# Side-chain replacements in a minibinder against an SbsA Ig-like domain

The surface covered by this binder combined several β-strands with neighbouring loops, mixing exposed hydrophobic side chains with charged ones. It belonged to an SbsA Ig-like domain-containing protein from Myxococcia, and the binder was a 79-residue miniprotein.

Target sequence: MRALWILLLSPAIAACGSPGVPMPSGMEVVYLALDGQSGVPRSVQPMAVLSDEVDPASLAQGVVLLHAEYEWAASDGGAAHLRCGTREGRGFGKETITAAVTGTDRRTVTVTPNASLQPDRCYRLVLTTALKGTSQGNLKDPNLSVVMQDAAGNALVTQPIGAFSQFLTAAD

Starting binder: GTLDLKVDPVFVDNRYEAERVIDIIINRAILANDELGKDIIVEFTIDDGDDTYTGELTVEKTKDGDWDVDLDVTITPNN

Co-folded model of the target and the binder:
Amino acid sequence: MRALWILLLSPAIAACGSPGVPMPSGMEVVYLALDGQSGVPRSVQPMAVLSDEVDPASLAQGVVLLHAEYEWAASDGGAAHLRCGTREGRGFGKETITAAVTGTDRRTVTVTPNASLQPDRCYRLVLTTALKGTSQGNLKDPNLSVVMQDAAGNALVTQPIGAFSQFLTAAD
Amino acid sequence: GTLDLKVDPVFVDNRYEAERVIDIIINRAILANDELGKDIIVEFTIDDGDDTYTGELTVEKTKDGDWDVDLDVTITPNN
Repeated sequence: MRALWILLLSPAIAACGSPGVPMPSGMEVVYLALDGQSGVPRSVQPMAVLSDEVDPASLAQGVVLLHAEYEWAASDGGAAHLRCGTREGRGFGKETITAAVTGTDRRTVTVTPNASLQPDRCYRLVLTTALKGTSQGNLKDPNLSVVMQDAAGNALVTQPIGAFSQFLTAAD
Repeated sequence: GTLDLKVDPVFVDNRYEAERVIDIIINRAILANDELGKDIIVEFTIDDGDDTYTGELTVEKTKDGDWDVDLDVTITPNN
């Protein structure tokens, strides 16, 4: 009787089965603007191209723009600090945006911040697996090995991150 | 309240990938606070072959509705 082998494989899979776990899906990011760039104009409209026509109803939960300033507090005296730009800080916040499906093939998501972005500031465009293609389903999470669990082993129930871009606006 | 989370050790090929994993954890913790209304604490370990990154992340909502993110990482050579 080899039931124990099945149980060893099954518990790991079951631990990842929280609400909102993506269905097997194929939508992918074809292009994600601005990642790793500096000197980005404050009037920028970040954008992404997806492998499928995007369902506009999924934009509200699928697309987030953050201002994102942080650094590592290292304890070993030689730790690298992850910074974006020249500002030290630990401030994150949502930007008020309008996201829209654009392009003649309906595969582009264009993000319009409500106001011009701040100068010399770090931003993240985050696409979650709530973003949905009309034929291919939800955006894939390529980082399934990064699972956040509570003490009881329950996986975090929020939508995983499918992709993100980080950029620095121009100084003025 | 507070939600205490951990990430099982993550193995990557280089420092760039380790930094991307940390950013994924930050992004998820922020969105979790936004949805759940709880302070988030995450303990994690990342091994990039050369170094082990041991970290603790705290995410709390500020009075302004933004997030205060406190990240401590210890980097230890693997030898």

In the starting model, the binder's helix lay across target residues F92, R124, I161 and F164. Its first strand ran along the target loop containing V146 and M148, while its fourth strand paired with the target backbone around F92. All structures and binding outcomes described here were computed, with none measured experimentally. Each variant carried one replacement made on the running best and was compared with it.

## V21Q

Once V21Q was introduced, the design became a far weaker binder in the prediction. The helix valine had packed against target V146, and with glutamine there was no reliable model of the complex. A longer, polar side chain may have suited this hydrophobic spot poorly. The starting design remained the running best.

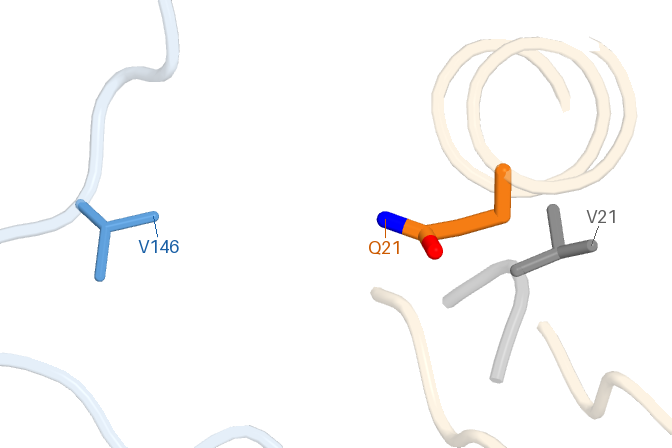
V21Q near target V146, with the old side chain in gray, the new one in orange and the target in blue. Here and below, any dashes link polar atoms that lie close in one sampled model; the text counts only contacts that most of the models share.

## L31M

Given L31M, the variant was expected to fall far short of the running best. This helix leucine had only grazed target V64, V126, T128 and I161, yet the methionine variant could not be placed with confidence. Branched leucine may have fitted better than flexible methionine, but such light contacts did not explain so large a loss. Leucine stayed.

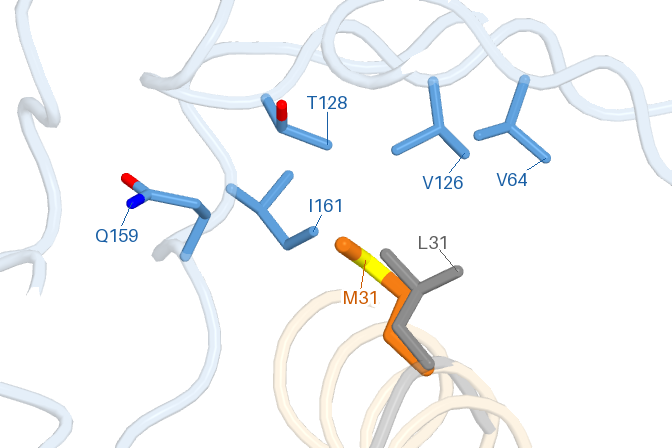
L31M overlaid on the earlier design's pose, with target V64, V126, T128, Q159 and I161.

## Y16Q

Y16Q made the modelled binder much less sticky toward the target, so it was dropped. The tyrosine, also in the helix, had made only marginal contact with target D35, and glutamine left the binding arrangement uncertain. The aromatic ring might have supported the binder's own fold, though the interface offered no clear explanation.

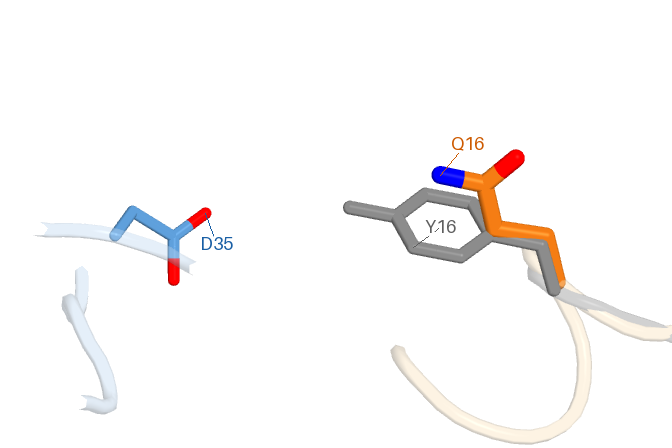
Y16Q superimposed on the earlier design's pose, beside target D35.

## I75K

If I had to sum up the predicted effect of I75K in a word, it'd be "better". The isoleucine in the binder's fourth strand had rested on target W72, whereas lysine just brushed target D76. A positive charge plausibly suited that acidic neighbour, although no salt bridge was seen.

Elsewhere, binder V7 picked up target V146, and binder E19 hydrogen-bonded to target H81. Binder R28 traded a hydrogen bond to the backbone of target V146 for one to L156, while binder D23 and I26 lost contact with target Y70. The benefit may have come from this wider resettling. I75K was carried forward as the running best.

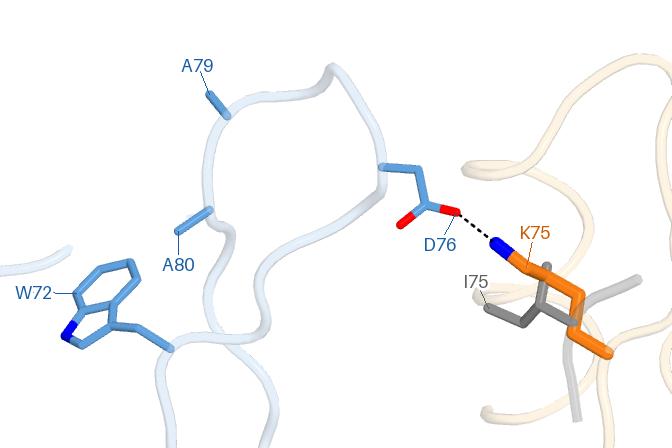
I75K with target W72, D76, A79 and A80.

## V21Q on the I75K background

With V21Q added to the new running best, predicted binding was again far weaker. Here the valine had only lightly touched target V146, and glutamine found no consistent partner. The binder shifted, separating its L5, V10 and E19 from target L156, V146 and H81, respectively. Losses on both backgrounds suggested that this small hydrophobic residue helped seat the binder. Valine was retained.

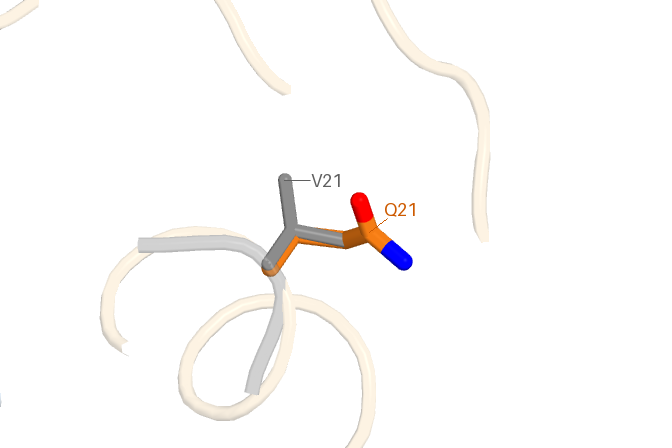
V21Q with the old binder laid onto the new pose, where no target residue was close enough to draw.

## V10I

The V10I variant was expected to bind less well than the running best and was set aside. Both valine and isoleucine packed against target V146 from this binder loop. Binder E19 and I22 also gained contact with target W72, and binder I26 with target Y70, so additional contacts did not guarantee a better outcome. The extra carbon may have nudged the binder into a poorer fit.

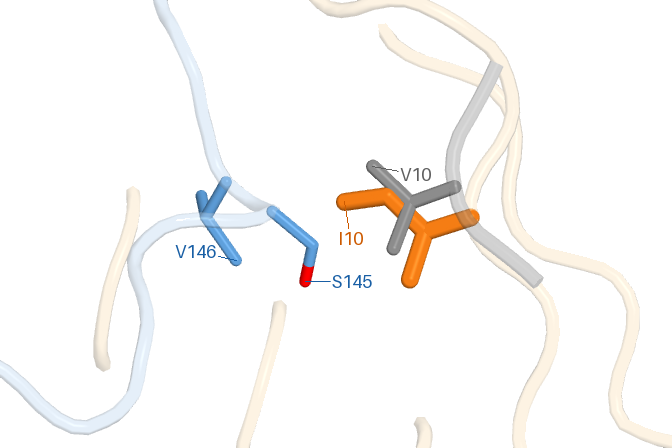
V10I next to target S145 and V146.

## D23E

D23E left the binder less sticky in the model. The helix aspartate had packed against target R124 and F164 and formed a salt bridge with R124. Glutamate kept the bridge and the F164 contact, but lost the packing on R124 while packing against and hydrogen-bonding to target Y70. Binder E19 and I22 again met target W72. Since the charge was unchanged, the shorter reach of aspartate probably mattered, and it stayed.

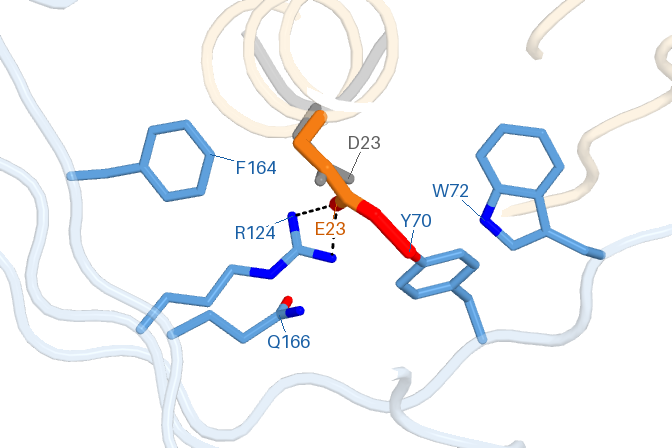
D23E among target Y70, W72, R124, F164 and Q166.

## I26K

In a word, the prediction for I26K was "worse". Isoleucine had packed from the helix onto the ring of target F92. Lysine gave up that contact and brought its positive charge close to target R124. Lost hydrophobic packing and charge repulsion likely outweighed a new backbone hydrogen bond between binder V69 and target G89. The replacement was not kept.

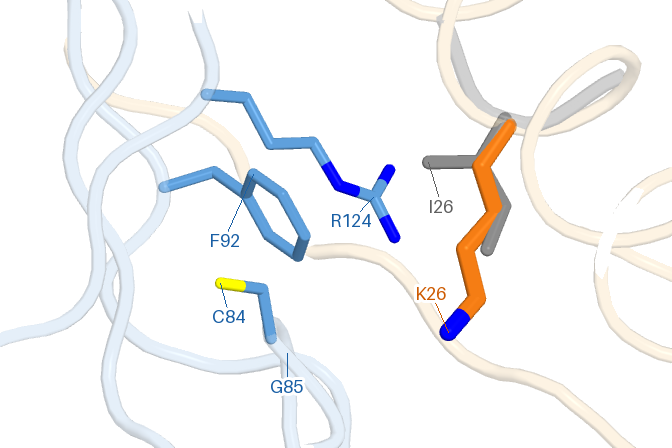
I26K with target C84, G85, F92 and R124.

## R20I

Once R20I was in place, the design was predicted to be a far weaker binder. This helix arginine had formed a salt bridge with target D35, hydrogen-bonded to the backbone of target F164 and packed against that same residue. The isoleucine variant had no dependable placement. Short and nonpolar, isoleucine could supply neither the charge nor the hydrogen bond, which suggested that arginine was an anchor. It was retained.

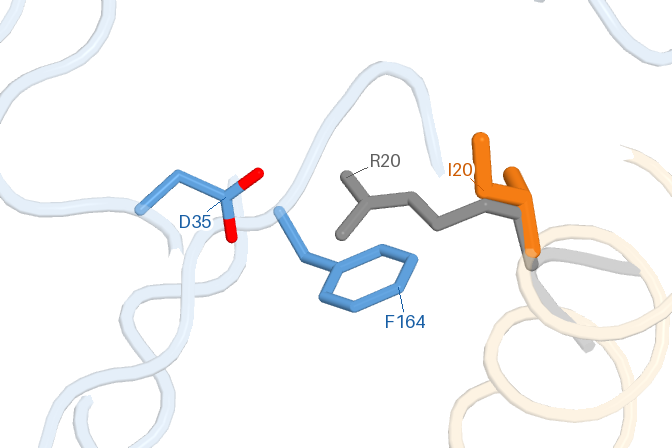
R20I laid onto the earlier design's pose, with target D35 and F164.

## K6A

Given K6A, computed binding fell short of the running best. Lysine and alanine made the same backbone hydrogen bond from the binder's first strand to target Q149, so the local contact did not explain the loss.

Farther away, binder I24 left target I161, and binder R28 lost its packing on target L156 and its hydrogen bond to the T158 backbone. Contacts from the starting design returned, linking binder D23, R28 and D70 to target Y70, V146 and R90, respectively. Alanine's weaker preference for strands may have contributed to this rearrangement. Lysine stayed.

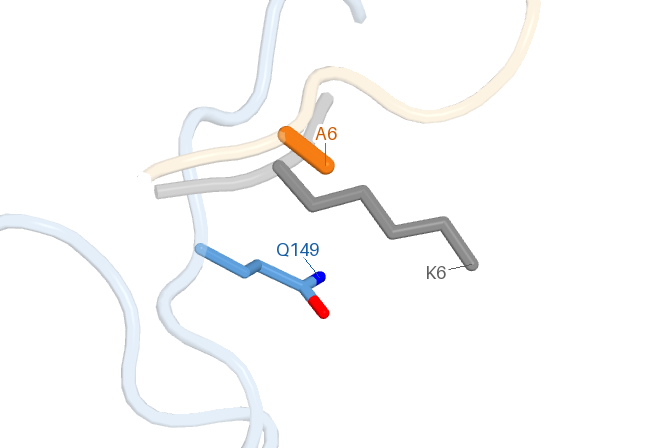
K6A beside target Q149.

## L5I

L5I reduced the binder's predicted stickiness and was discarded. In the first strand, isoleucine touched the same target residues as leucine had: M148, Q149, D150 and L156. However, binder V7 and I25 lost target V146, and binder R28 lost its hydrogen bond to the target L156 backbone. Binder D8 instead paired with target V147, and I25 met target M148. Branching nearer the backbone may have altered how the strand sat against this loop.

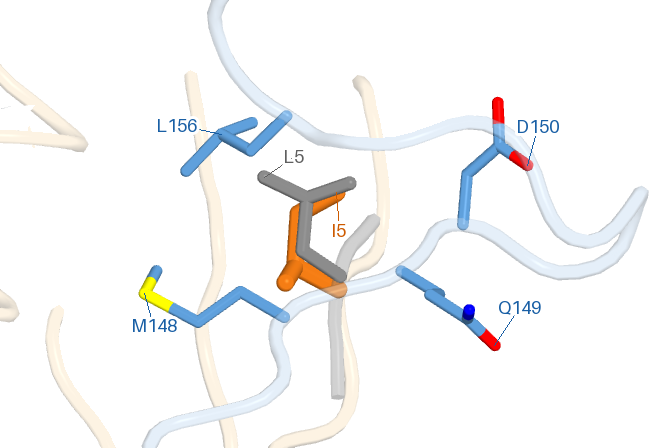
L5I against target M148, Q149, D150 and L156.

## N27M

My one-word summary of N27M would be "neutral", as far as predicted binding went. The helix asparagine had hydrogen-bonded to target R124 and packed on I161. Methionine exchanged that bond for broader packing across target R124, V126, I161 and F164.

Binder D8 also paired with target V147, and binder D23 gained a salt bridge to target R83. Meanwhile, binder L5 and V7 lost target M148, and V7 lost V146 too. Gains and losses apparently balanced, and the running best kept asparagine.

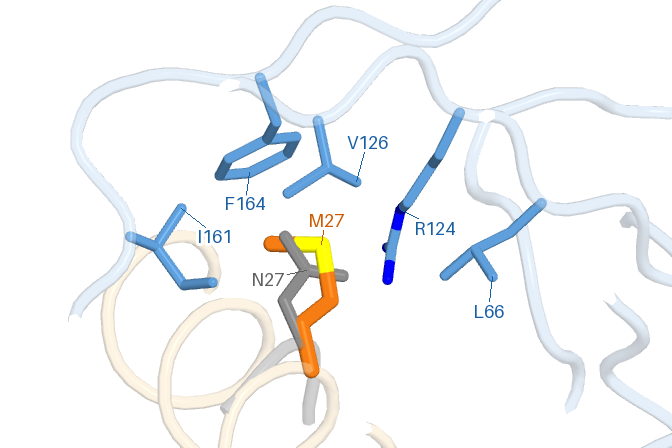
N27M surrounded by target L66, R124, V126, I161 and F164.

## W67F

Once W67F was introduced, the design became a tighter binder in the prediction. Tryptophan in the fourth strand had made a backbone hydrogen bond with target F92 and packed on target F92, G93 and K94. Phenylalanine preserved all of this except the K94 contact. With no contact gained, the reason was uncertain, but the smaller ring may have fitted more comfortably beside the paired strands. W67F joined I75K in the running best.

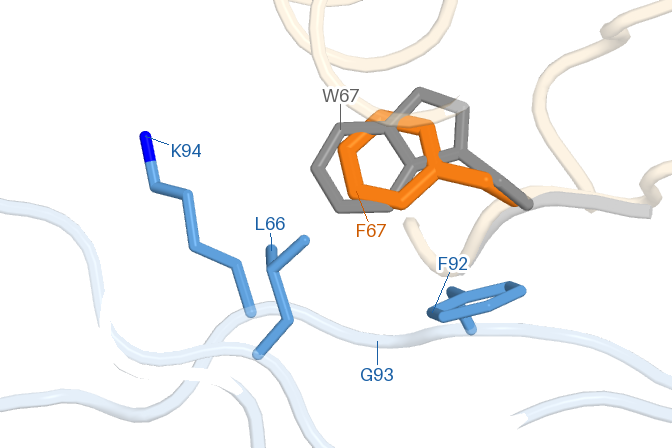
W67F with target L66, F92, G93 and K94.

## L5R

With L5R, the variant was expected to trail the running best by a wide margin. Leucine had packed against target Q149, D150 and L156, whereas arginine held no stable contact, even with acidic D150. Binder V7 and V10 lost target V146, and binder I24 lost target I161, although binder L31 gained it. Together with L5I, this suggested that the site needed both leucine's hydrophobicity and its shape. Leucine stayed.

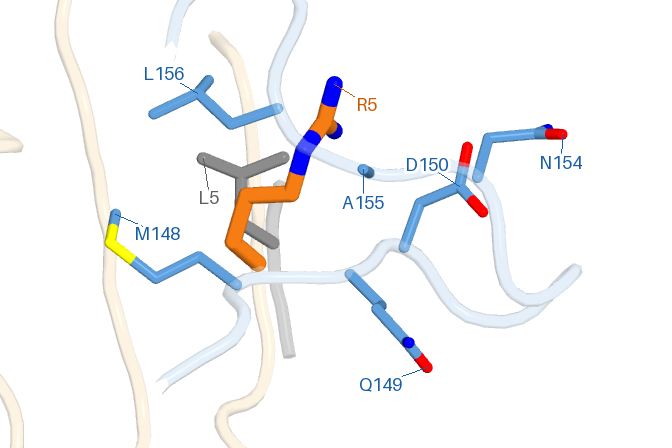
L5R near target M148, Q149, D150, N154, A155 and L156.

## I24M

I24M left the modelled binder about as sticky as before. The helix isoleucine had packed against target N143, I161 and F164. Methionine kept N143 and I161 but lost F164, while neighbouring binder I25 gained target M148. The site seemed to tolerate either hydrophobic shape, and the running best was unchanged.

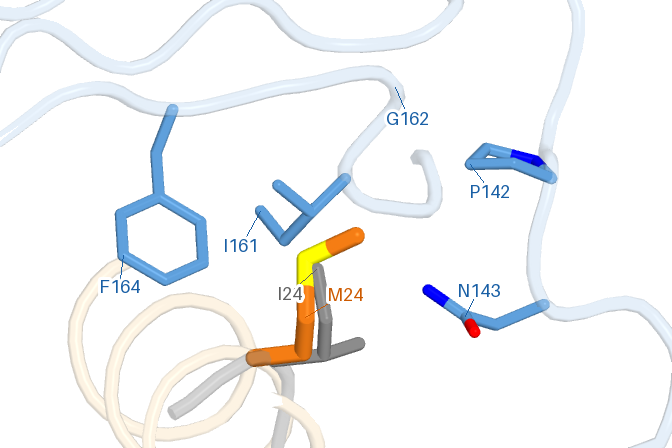
I24M with target P142, N143, I161, G162 and F164.

## The overall best design

The best design combined I75K and W67F. Its predicted binding was far better than that of the starting design, and its interface was modelled with confidence.

Final binder: GTLDLKVDPVFVDNRYEAERVIDIIINRAILANDELGKDIIVEFTIDDGDDTYTGELTVEKTKDGDFDVDLDVTKTPNN

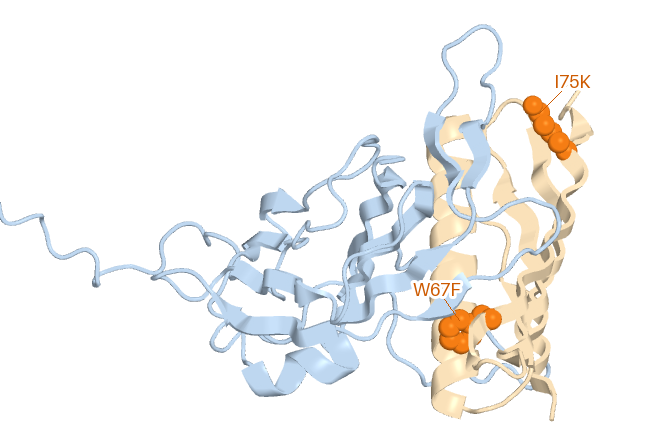
The final complex, with the target in pale blue, the binder in pale orange and the side chains that differ from the start as orange spheres.

## What this target wants from a binder

The predictions favored a helix with well-matched charges: binder R20 at target D35 and F164, and the short acid D23 at target R124. They also favored hydrophobic I26 on target F92. Position 24 accepted isoleucine or methionine, and position 27 accepted asparagine or methionine. Binder V21, L31 and Y16 were best left alone despite their light contacts.

Along the target loop from V146 to L156, the preferred binder residues were leucine at 5, lysine at 6 and valine at 10. In the fourth strand, phenylalanine beat tryptophan at 67, and lysine beat isoleucine at 75, near target D76. Binder R28, bonded to the target backbone at L156 and T158, and binder D34, paired with target K94, also contributed to the final interface, though neither was varied.

The changes to avoid, going by these predictions, were removing the arginine at 20, putting polar or charged side chains at 5, 16, 21 or 26, and bringing a positive charge near target R124. Even conservative swaps at 5, 10, 23 and 31 cost predicted binding, so side-chain shape appeared to matter alongside chemistry.